# Side-chain swaps in a minibinder against ribosomal protein uL30

The target is large ribosomal subunit protein uL30 from the DPANN group.

Target sequence: METKTNNNQNAEPKTAKIAVIRVRGDVGLHPRVRTAFRILKLYKKNYCIIINNSPSLIGTLKTIKDHVTFGELDKDTFLKLLEKKARLPGDEQLTEEYLKQKTKMDFKQFTDGFFSFKTELKDVPGMKTFFRLHPPIGGFERGGIKKGFAEGGALDYRGKEINRLILRMIN

Starting binder: SIEEILERLMIRMEHLDALDDEVKRRKAAAGGKDPFYSFAERQVDKMITGTEEMLDAGLAALQ

Co-folded model of the target and the binder:
Amino acid sequence: METKTNNNQNAEPKTAKIAVIRVRGDVGLHPRVRTAFRILKLYKKNYCIIINNSPSLIGTLKTIKDHVTFGELDKDTFLKLLEKKARLPGDEQLTEEYLKQKTKMDFKQFTDGFFSFKTELKDVPGMKTFFRLHPPIGGFERGGIKKGFAEGGALDYRGKEINRLILRMIN
Amino acid sequence: SIEEILERLMIRMEHLDALDDEVKRRKAAAGGKDPFYSFAERQVDKMITGTEEMLDAGLAALQ
Repeated sequence: METKTNNNQNAEPKTAKIAVIRVRGDVGLHPRVRTAFRILKLYKKNYCIIINNSPSLIGTLKTIKDHVTFGELDKDTFLKLLEKKARLPGDEQLTEEYLKQKTKMDFKQFTDGFFSFKTELKDVPGMKTFFRLHPPIGGFERGGIKKGFAEGGALDYRGKEINRLILRMIN
Repeated sequence: SIEEILERLMIRMEHLDALDDEVKRRKAAAGGKDPFYSFAERQVDKMITGTEEMLDAGLAALQ
């Protein structure tokens, strides 16, 4: 089994880091949707999480697809997200000093490890594993928050366009 | 139960999100610098922060 896995991994597509942003904050959500948001820690509108492309998390994502947008996160965007939006309890900003003290890595090194799947956000003691973003500068797509991205709206899969959106939400 | 508490906290967050939107609307209508709505905005933000941290703690307790 291990030798078969090694052969396949040389040719496999890489597991992607998927950023998921909650774009709708409805009151009175269906319990299944509310449970999915709780599990994913998408507690409020404009919160962002990062998941690996695993079957269980993707299944949970399907439950909430009408409330979120998502796509493949790149290193440069994650670095900015970590630098500007990572928080400790009491909404205190994560500093590079704290990160170095707890993990022996600076922001850049942590980012490299994150995209190599050698580090996880939970490896930083006390750090929140979700990011509270601002509403996007320039707003969401003209189709609105009730249509998919492919239809000119804000919802559902947007691929690498997620990076452009995040950068409009961290300033 | 802890799951019932988490459900109530998620419902609280839904209402806090709506309240945050309302306070921001009133702040903008008052010219964007009204001291009362600026104070209200900060208080709502504190409640959101507290609620998210209670959710995190409750989820950790279920692990």

All structures and binding effects here are model predictions, so experiments might show something different.

Step 1. D56E lengthens an aspartate on the binder's second helix that forms a salt bridge with target Lys41 and a hydrogen bond with target Tyr43. Predicted binding is greatly reduced, and the starting binder remains the parent sequence. The variant cannot be placed reliably on the target. Since the charge is unchanged, side-chain length probably matters here.

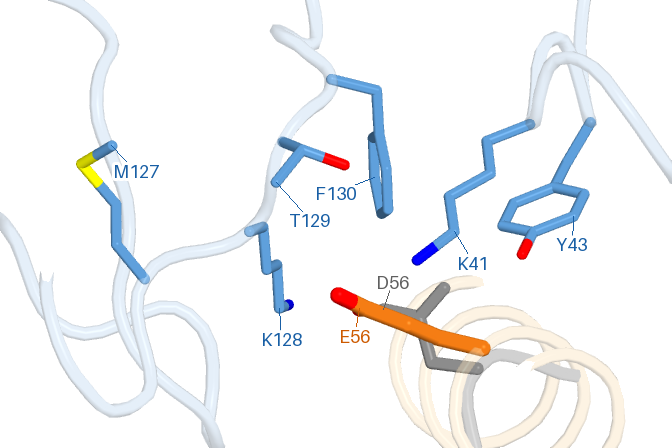
D56E laid onto the parent's pose, with the old side chain gray, the new one orange and target residues, including Lys41 and Tyr43, blue. Only one of the repeated predictions is pictured each time, with dashes for its possible hydrogen bonds; the description keeps to bonds found in a majority of the models.

Step 2. M10F replaces a first-helix methionine nestled against target Arg34, Phe37, Arg38 and Tyr43, while L55Q replaces a second-helix leucine resting on that same tyrosine. The pair is predicted to be very damaging and is dropped. No dependable pose emerges. A rigid ring may fit poorly where methionine can bend, or glutamine may weaken the nonpolar contact.

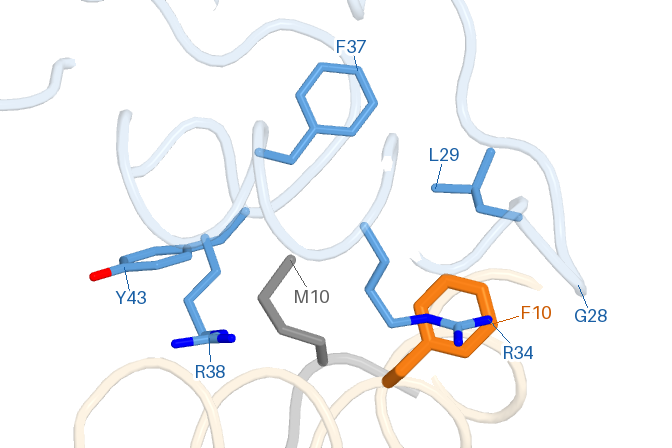
M10F overlaid on the parent's pose near target Arg34, Phe37, Arg38 and Tyr43.

Step 3. M13E charges a position lying against target Tyr43 and Lys44. E52R reverses the charge of a glutamate that pairs with target Lys128 and Arg132, hydrogen-bonds to Tyr47 and touches Tyr43 and Phe130. The variant is predicted to bind far worse, so the parent sequence stays. Without a trustworthy pose, the cause is uncertain, though repulsion between the new arginine and its basic neighbours is plausible.

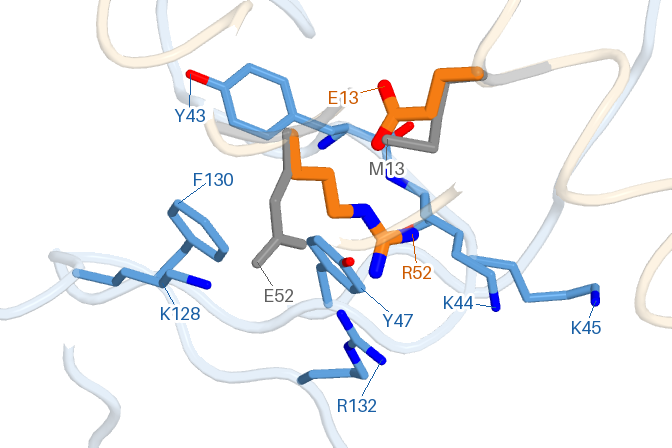
E52R and M13E overlaid on the parent's pose near target Tyr43, Lys44, Lys128 and Arg132.

Step 4. M10V shortens the methionine beside target Phe37, and D17W replaces a first-helix aspartate that bridges target Lys44 and Lys45. Predicted binding is sharply reduced, and neither swap is kept. The complex has no well-defined arrangement. Valine may leave a gap, and tryptophan cannot form salt bridges, so either could be responsible.

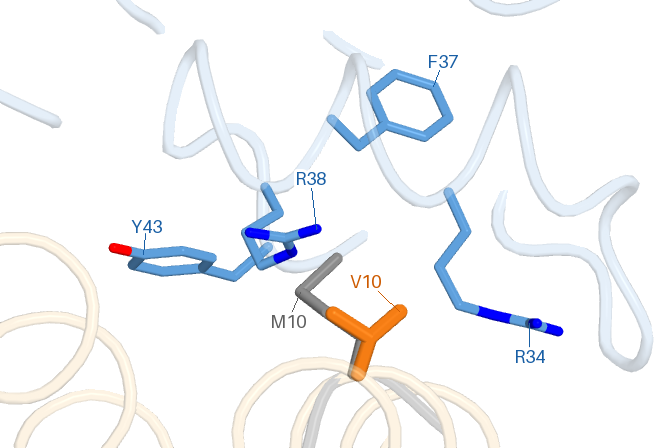
M10V overlaid on the parent's pose near target Arg34, Phe37, Arg38 and Tyr43.

Step 5. E52D shortens the glutamate reaching target Tyr47, Lys128 and Arg132, while L62A trims a leucine near the binder's end with no lasting target contact. Together they are predicted to be highly damaging and are discarded. No reliable pose results. Aspartate may fall short of glutamate's partners, although L62A could also contribute.

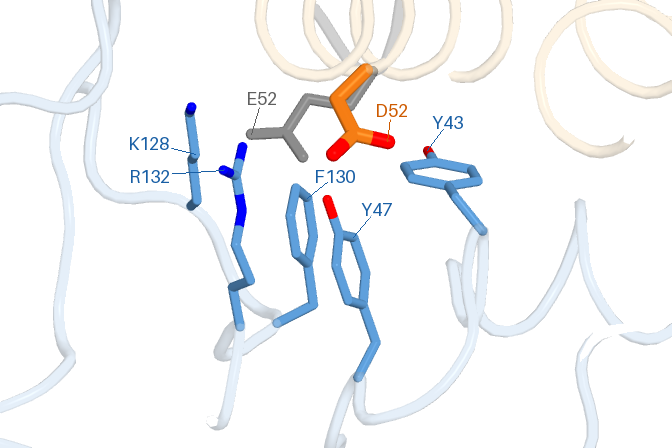
E52D overlaid on the parent's pose near target Tyr47, Lys128 and Arg132.

Step 6. D20E extends a first-helix aspartate paired with target Lys44, and L59Q replaces a second-helix leucine lying against target Arg38, Lys41 and Tyr43. Predicted binding is improved, and this becomes the parent sequence. Binder Glu20 now pairs with both Lys44 and Arg132 of the target, while binder Thr49 and Glu52 lose their bonds to that arginine. Binder Gln59 hydrogen-bonds to target Tyr43 and to the backbone and side chain of Arg38. Either the longer reach or the added hydrogen bonds could explain the gain.

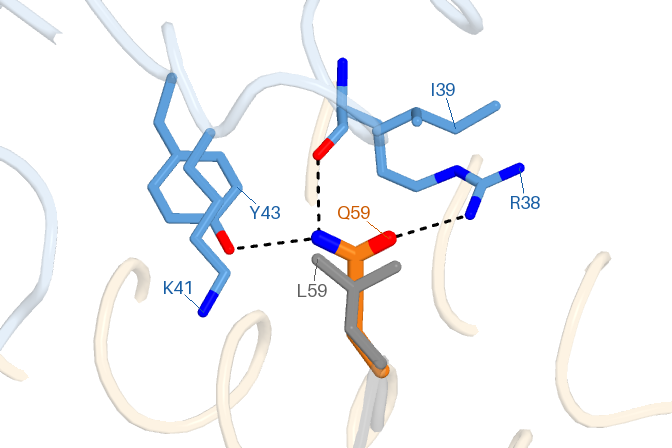
L59Q beside target Arg38, Ile39, Lys41 and Tyr43.

Step 7. L55V shrinks the leucine on target Tyr43, and Q59L removes the amide bonded to target Arg38 and Tyr43. This variant is predicted to bind worse and is set aside. Binder Val55 touches both of those residues, and binder Leu59 rests on target Arg38 and Lys41. Nonpolar contact apparently fails to replace the hydrogen bonds, though valine also tends to destabilize helices.

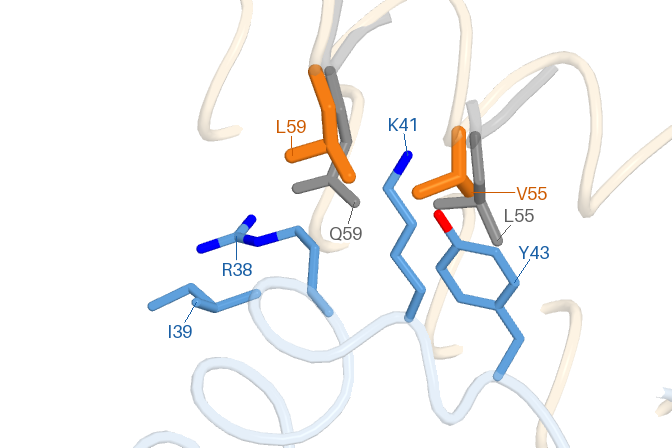
Q59L and L55V beside target Arg38, Lys41 and Tyr43.

Step 8. A28E on the binder's first helix and Q43K on its second add charges at positions with no persistent target contact. The combination is predicted to be advantageous, and both swaps join the parent sequence. Neither new residue engages the target steadily, so the contacts do not explain the gain.

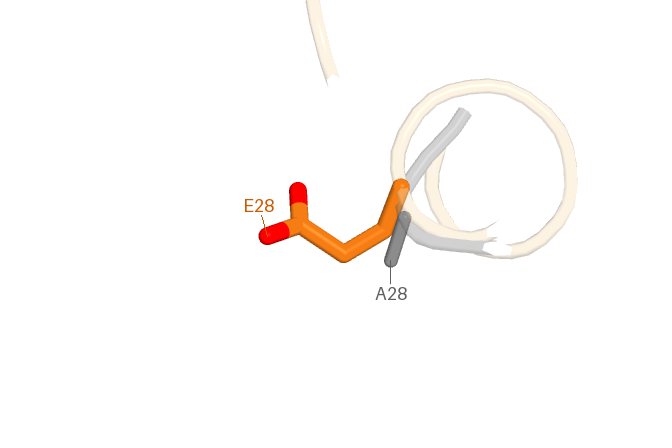
A28E, with no target residue near enough to show.

Step 9. E20A removes the glutamate bridging target Lys44 and Arg132. D45N neutralizes a second-helix aspartate that pairs with the same arginine but lies near target Asp91. Predicted binding is strongly reduced, leaving the parent sequence as it is. Neither replacement holds a target contact. Binder Glu52 regains its salt bridge to target Arg132, but this seems too little to offset the lost acids.

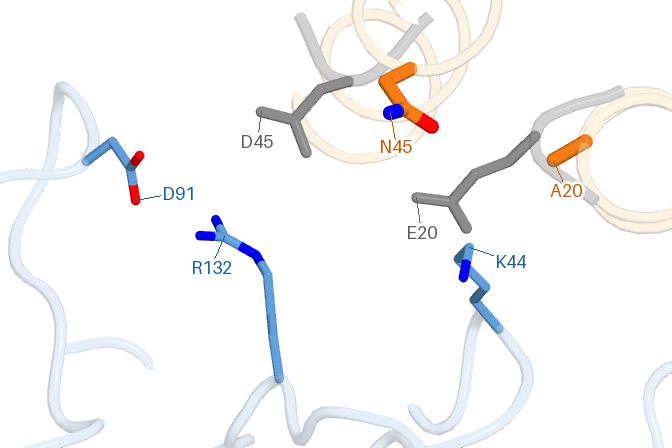
E20A and D45N with target Lys44, Asp91 and Arg132.

Step 10. I11V trims a first-helix isoleucine touching target Arg34. E14A removes a glutamate that pairs with that arginine, lies along target Val27 and Leu29, and hydrogen-bonds to the Gly28 backbone. The result is predicted to bind much worse and is not kept. Binder Val11 loses its hold on the target, and binder Ala14 meets only target Asp26. Losing the glutamate's network is probably the larger cost, but the swaps are not tested separately.

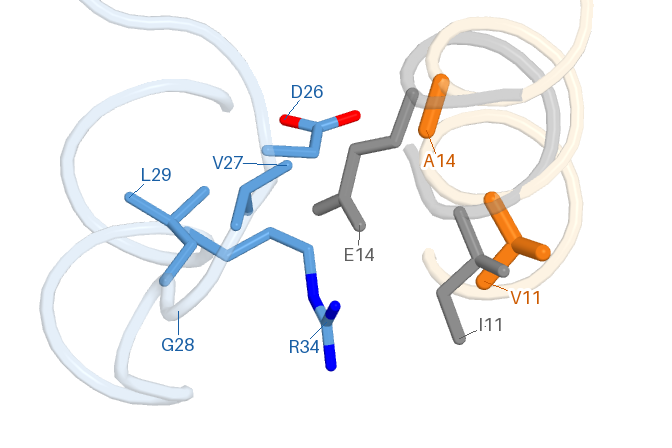
E14A and I11V beside target Asp26, Val27, Gly28, Leu29 and Arg34.

Step 11. E7D shortens another first-helix glutamate paired with target Arg34. The swap is predicted to be damaging, so the parent sequence keeps Glu7. Aspartate still forms the salt bridge, leaving no lost contact to blame. Poorer geometry or aspartate's weaker preference for helices may be the reason.

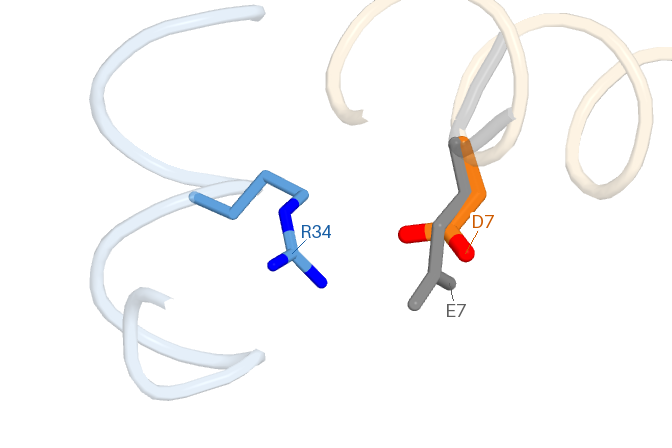
E7D beside target Arg34.

Step 12. D34S changes a binder loop residue with no regular target contact, while Q59L replaces the glutamine bonded to target Arg38 and Tyr43. Predicted binding is reduced, and both swaps are dropped. Binder Leu59 settles against target Arg38, Lys41 and Tyr43 without hydrogen bonds. Along with step 7, this suggests that glutamine suits the site better, although each comparison includes a second swap.

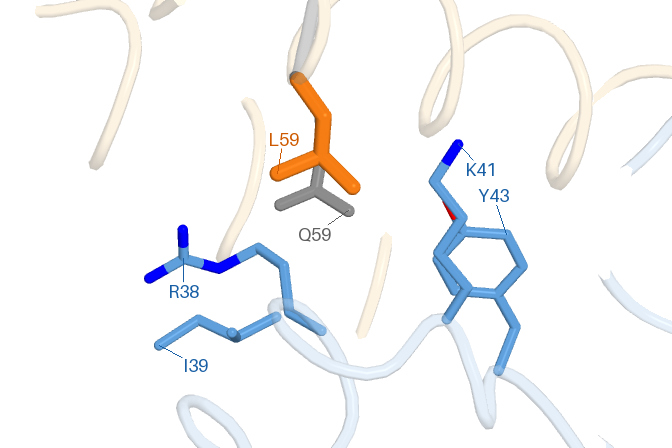
Q59L beside target Arg38, Ile39, Lys41 and Tyr43.

Step 13. E7A removes the acid paired with target Arg34, and D56W puts a large ring in place of the aspartate bonded to target Lys41 and Tyr43. The variant is predicted to bind far worse, and the parent sequence stands. No convincing pose is found. The missing negative charges, tryptophan's bulk or both may be responsible.

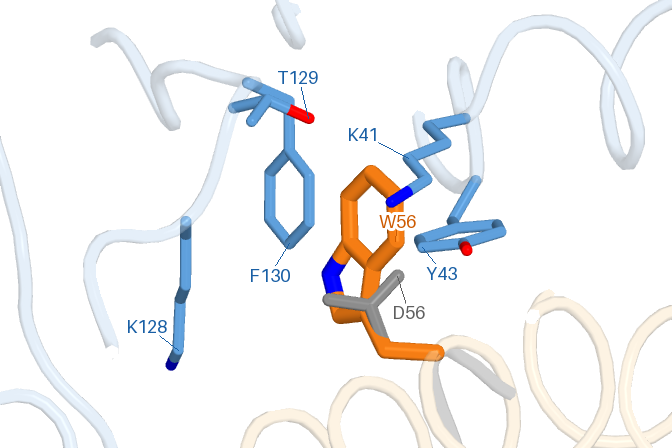
D56W overlaid on the parent's pose near target Lys41, Tyr43 and Lys128.

Step 14. K46D reverses the charge of a second-helix lysine that has no sustained target contact. Predicted binding is improved, and the swap enters the parent sequence. Binder Asp46 has no steady partner either, so direct contacts cannot account for this. A more negative binder may simply complement this lysine- and arginine-rich surface better.

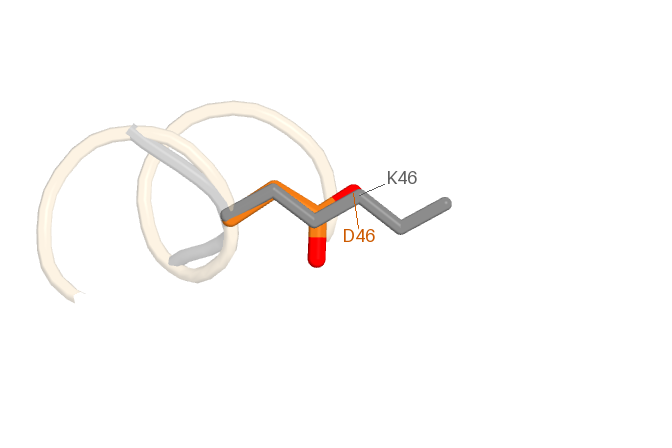
K46D, with no target residue close enough to draw.

Step 15. E52Q neutralizes the glutamate that sits among target Tyr43, Tyr47 and Phe130, hydrogen-bonding to Tyr47 and pairing with Lys128. This single swap is predicted to be severely damaging and is rejected. The variant has no reliable placement. Glutamine is nearly the same size as glutamate, which points to a need for the charged carboxylate.

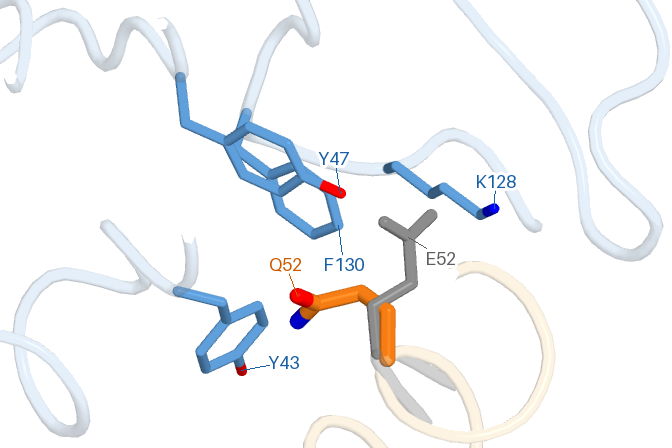
E52Q overlaid on the parent's pose near target Tyr43, Tyr47, Lys128 and Phe130.

Step 16. D17Y replaces the aspartate bridging target Lys44 and Lys45. E53I replaces a second-helix glutamate that touches target Pro89, hydrogen-bonds to the Gly90 backbone and pairs with Lys128. Predicted binding is greatly reduced, and neither swap is carried forward. The binder shifts: its Tyr17 lies against target Tyr43, Lys44 and Tyr47, hydrogen-bonding to the last, while its Ile53 finds no steady partner. Binder Met10 and Ile11 also lose contact with target Arg34. The new aromatic contacts apparently cannot repay the lost salt bridges and packing.

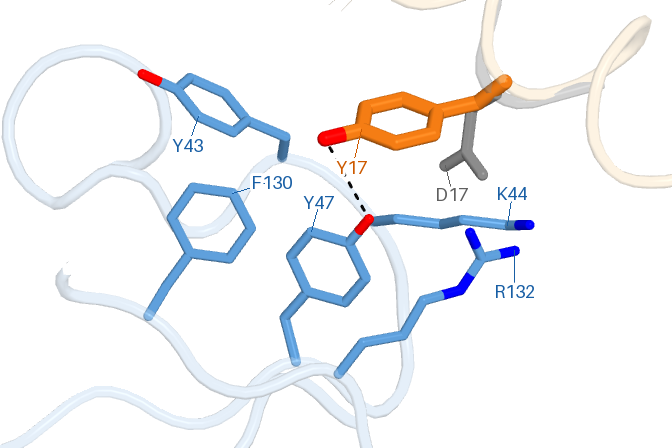
D17Y near target Tyr43, Lys44 and Tyr47, with the parent laid onto the new pose.

The best design comes from step 14 and carries D20E, A28E, Q43K, K46D and L59Q. It is predicted to bind far better than the starting binder, with a confidently modelled interface.

Final binder: SIEEILERLMIRMEHLDALEDEVKRRKEAAGGKDPFYSFAERKVDDMITGTEEMLDAGQAALQ

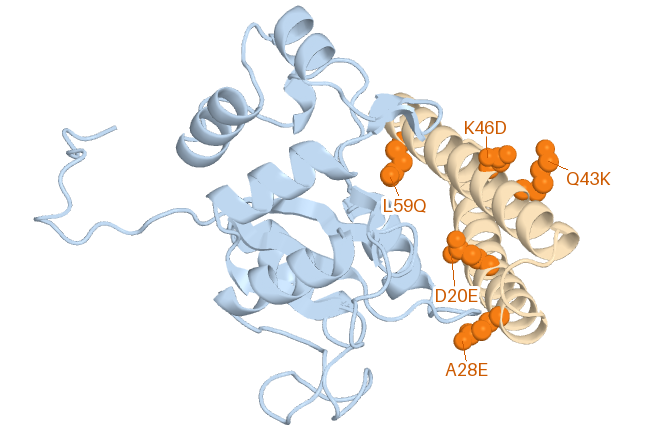
The final complex, with the target pale blue, the binder pale orange and side chains that differ from the start as orange spheres.

The predictions favor an acidic binder whose side chains have the reach to meet this target's lysines and arginines. On the first helix, Glu7 and Glu14 pair with target Arg34, Asp17 with target Lys44 and Lys45, and Glu20 with target Lys44 and Arg132. On the second, Asp45 meets target Arg132, Glu52 and Glu53 meet target Lys128, and Asp56 meets target Lys41. Single swaps give the clearest support to glutamate at positions 7 and 52 and aspartate at 56, as well as aspartate over lysine at 46, outside the direct contacts.

Paired swaps suggest, less firmly, keeping flexible Met10 against target Phe37, nonpolar Met13 and Leu55 against target Tyr43, and hydrogen-bonding Gln59 beside target Arg38. The predictions disfavor neutralizing or reversing the interface acids, replacing them with bulky rings, and treating aspartate and glutamate as interchangeable.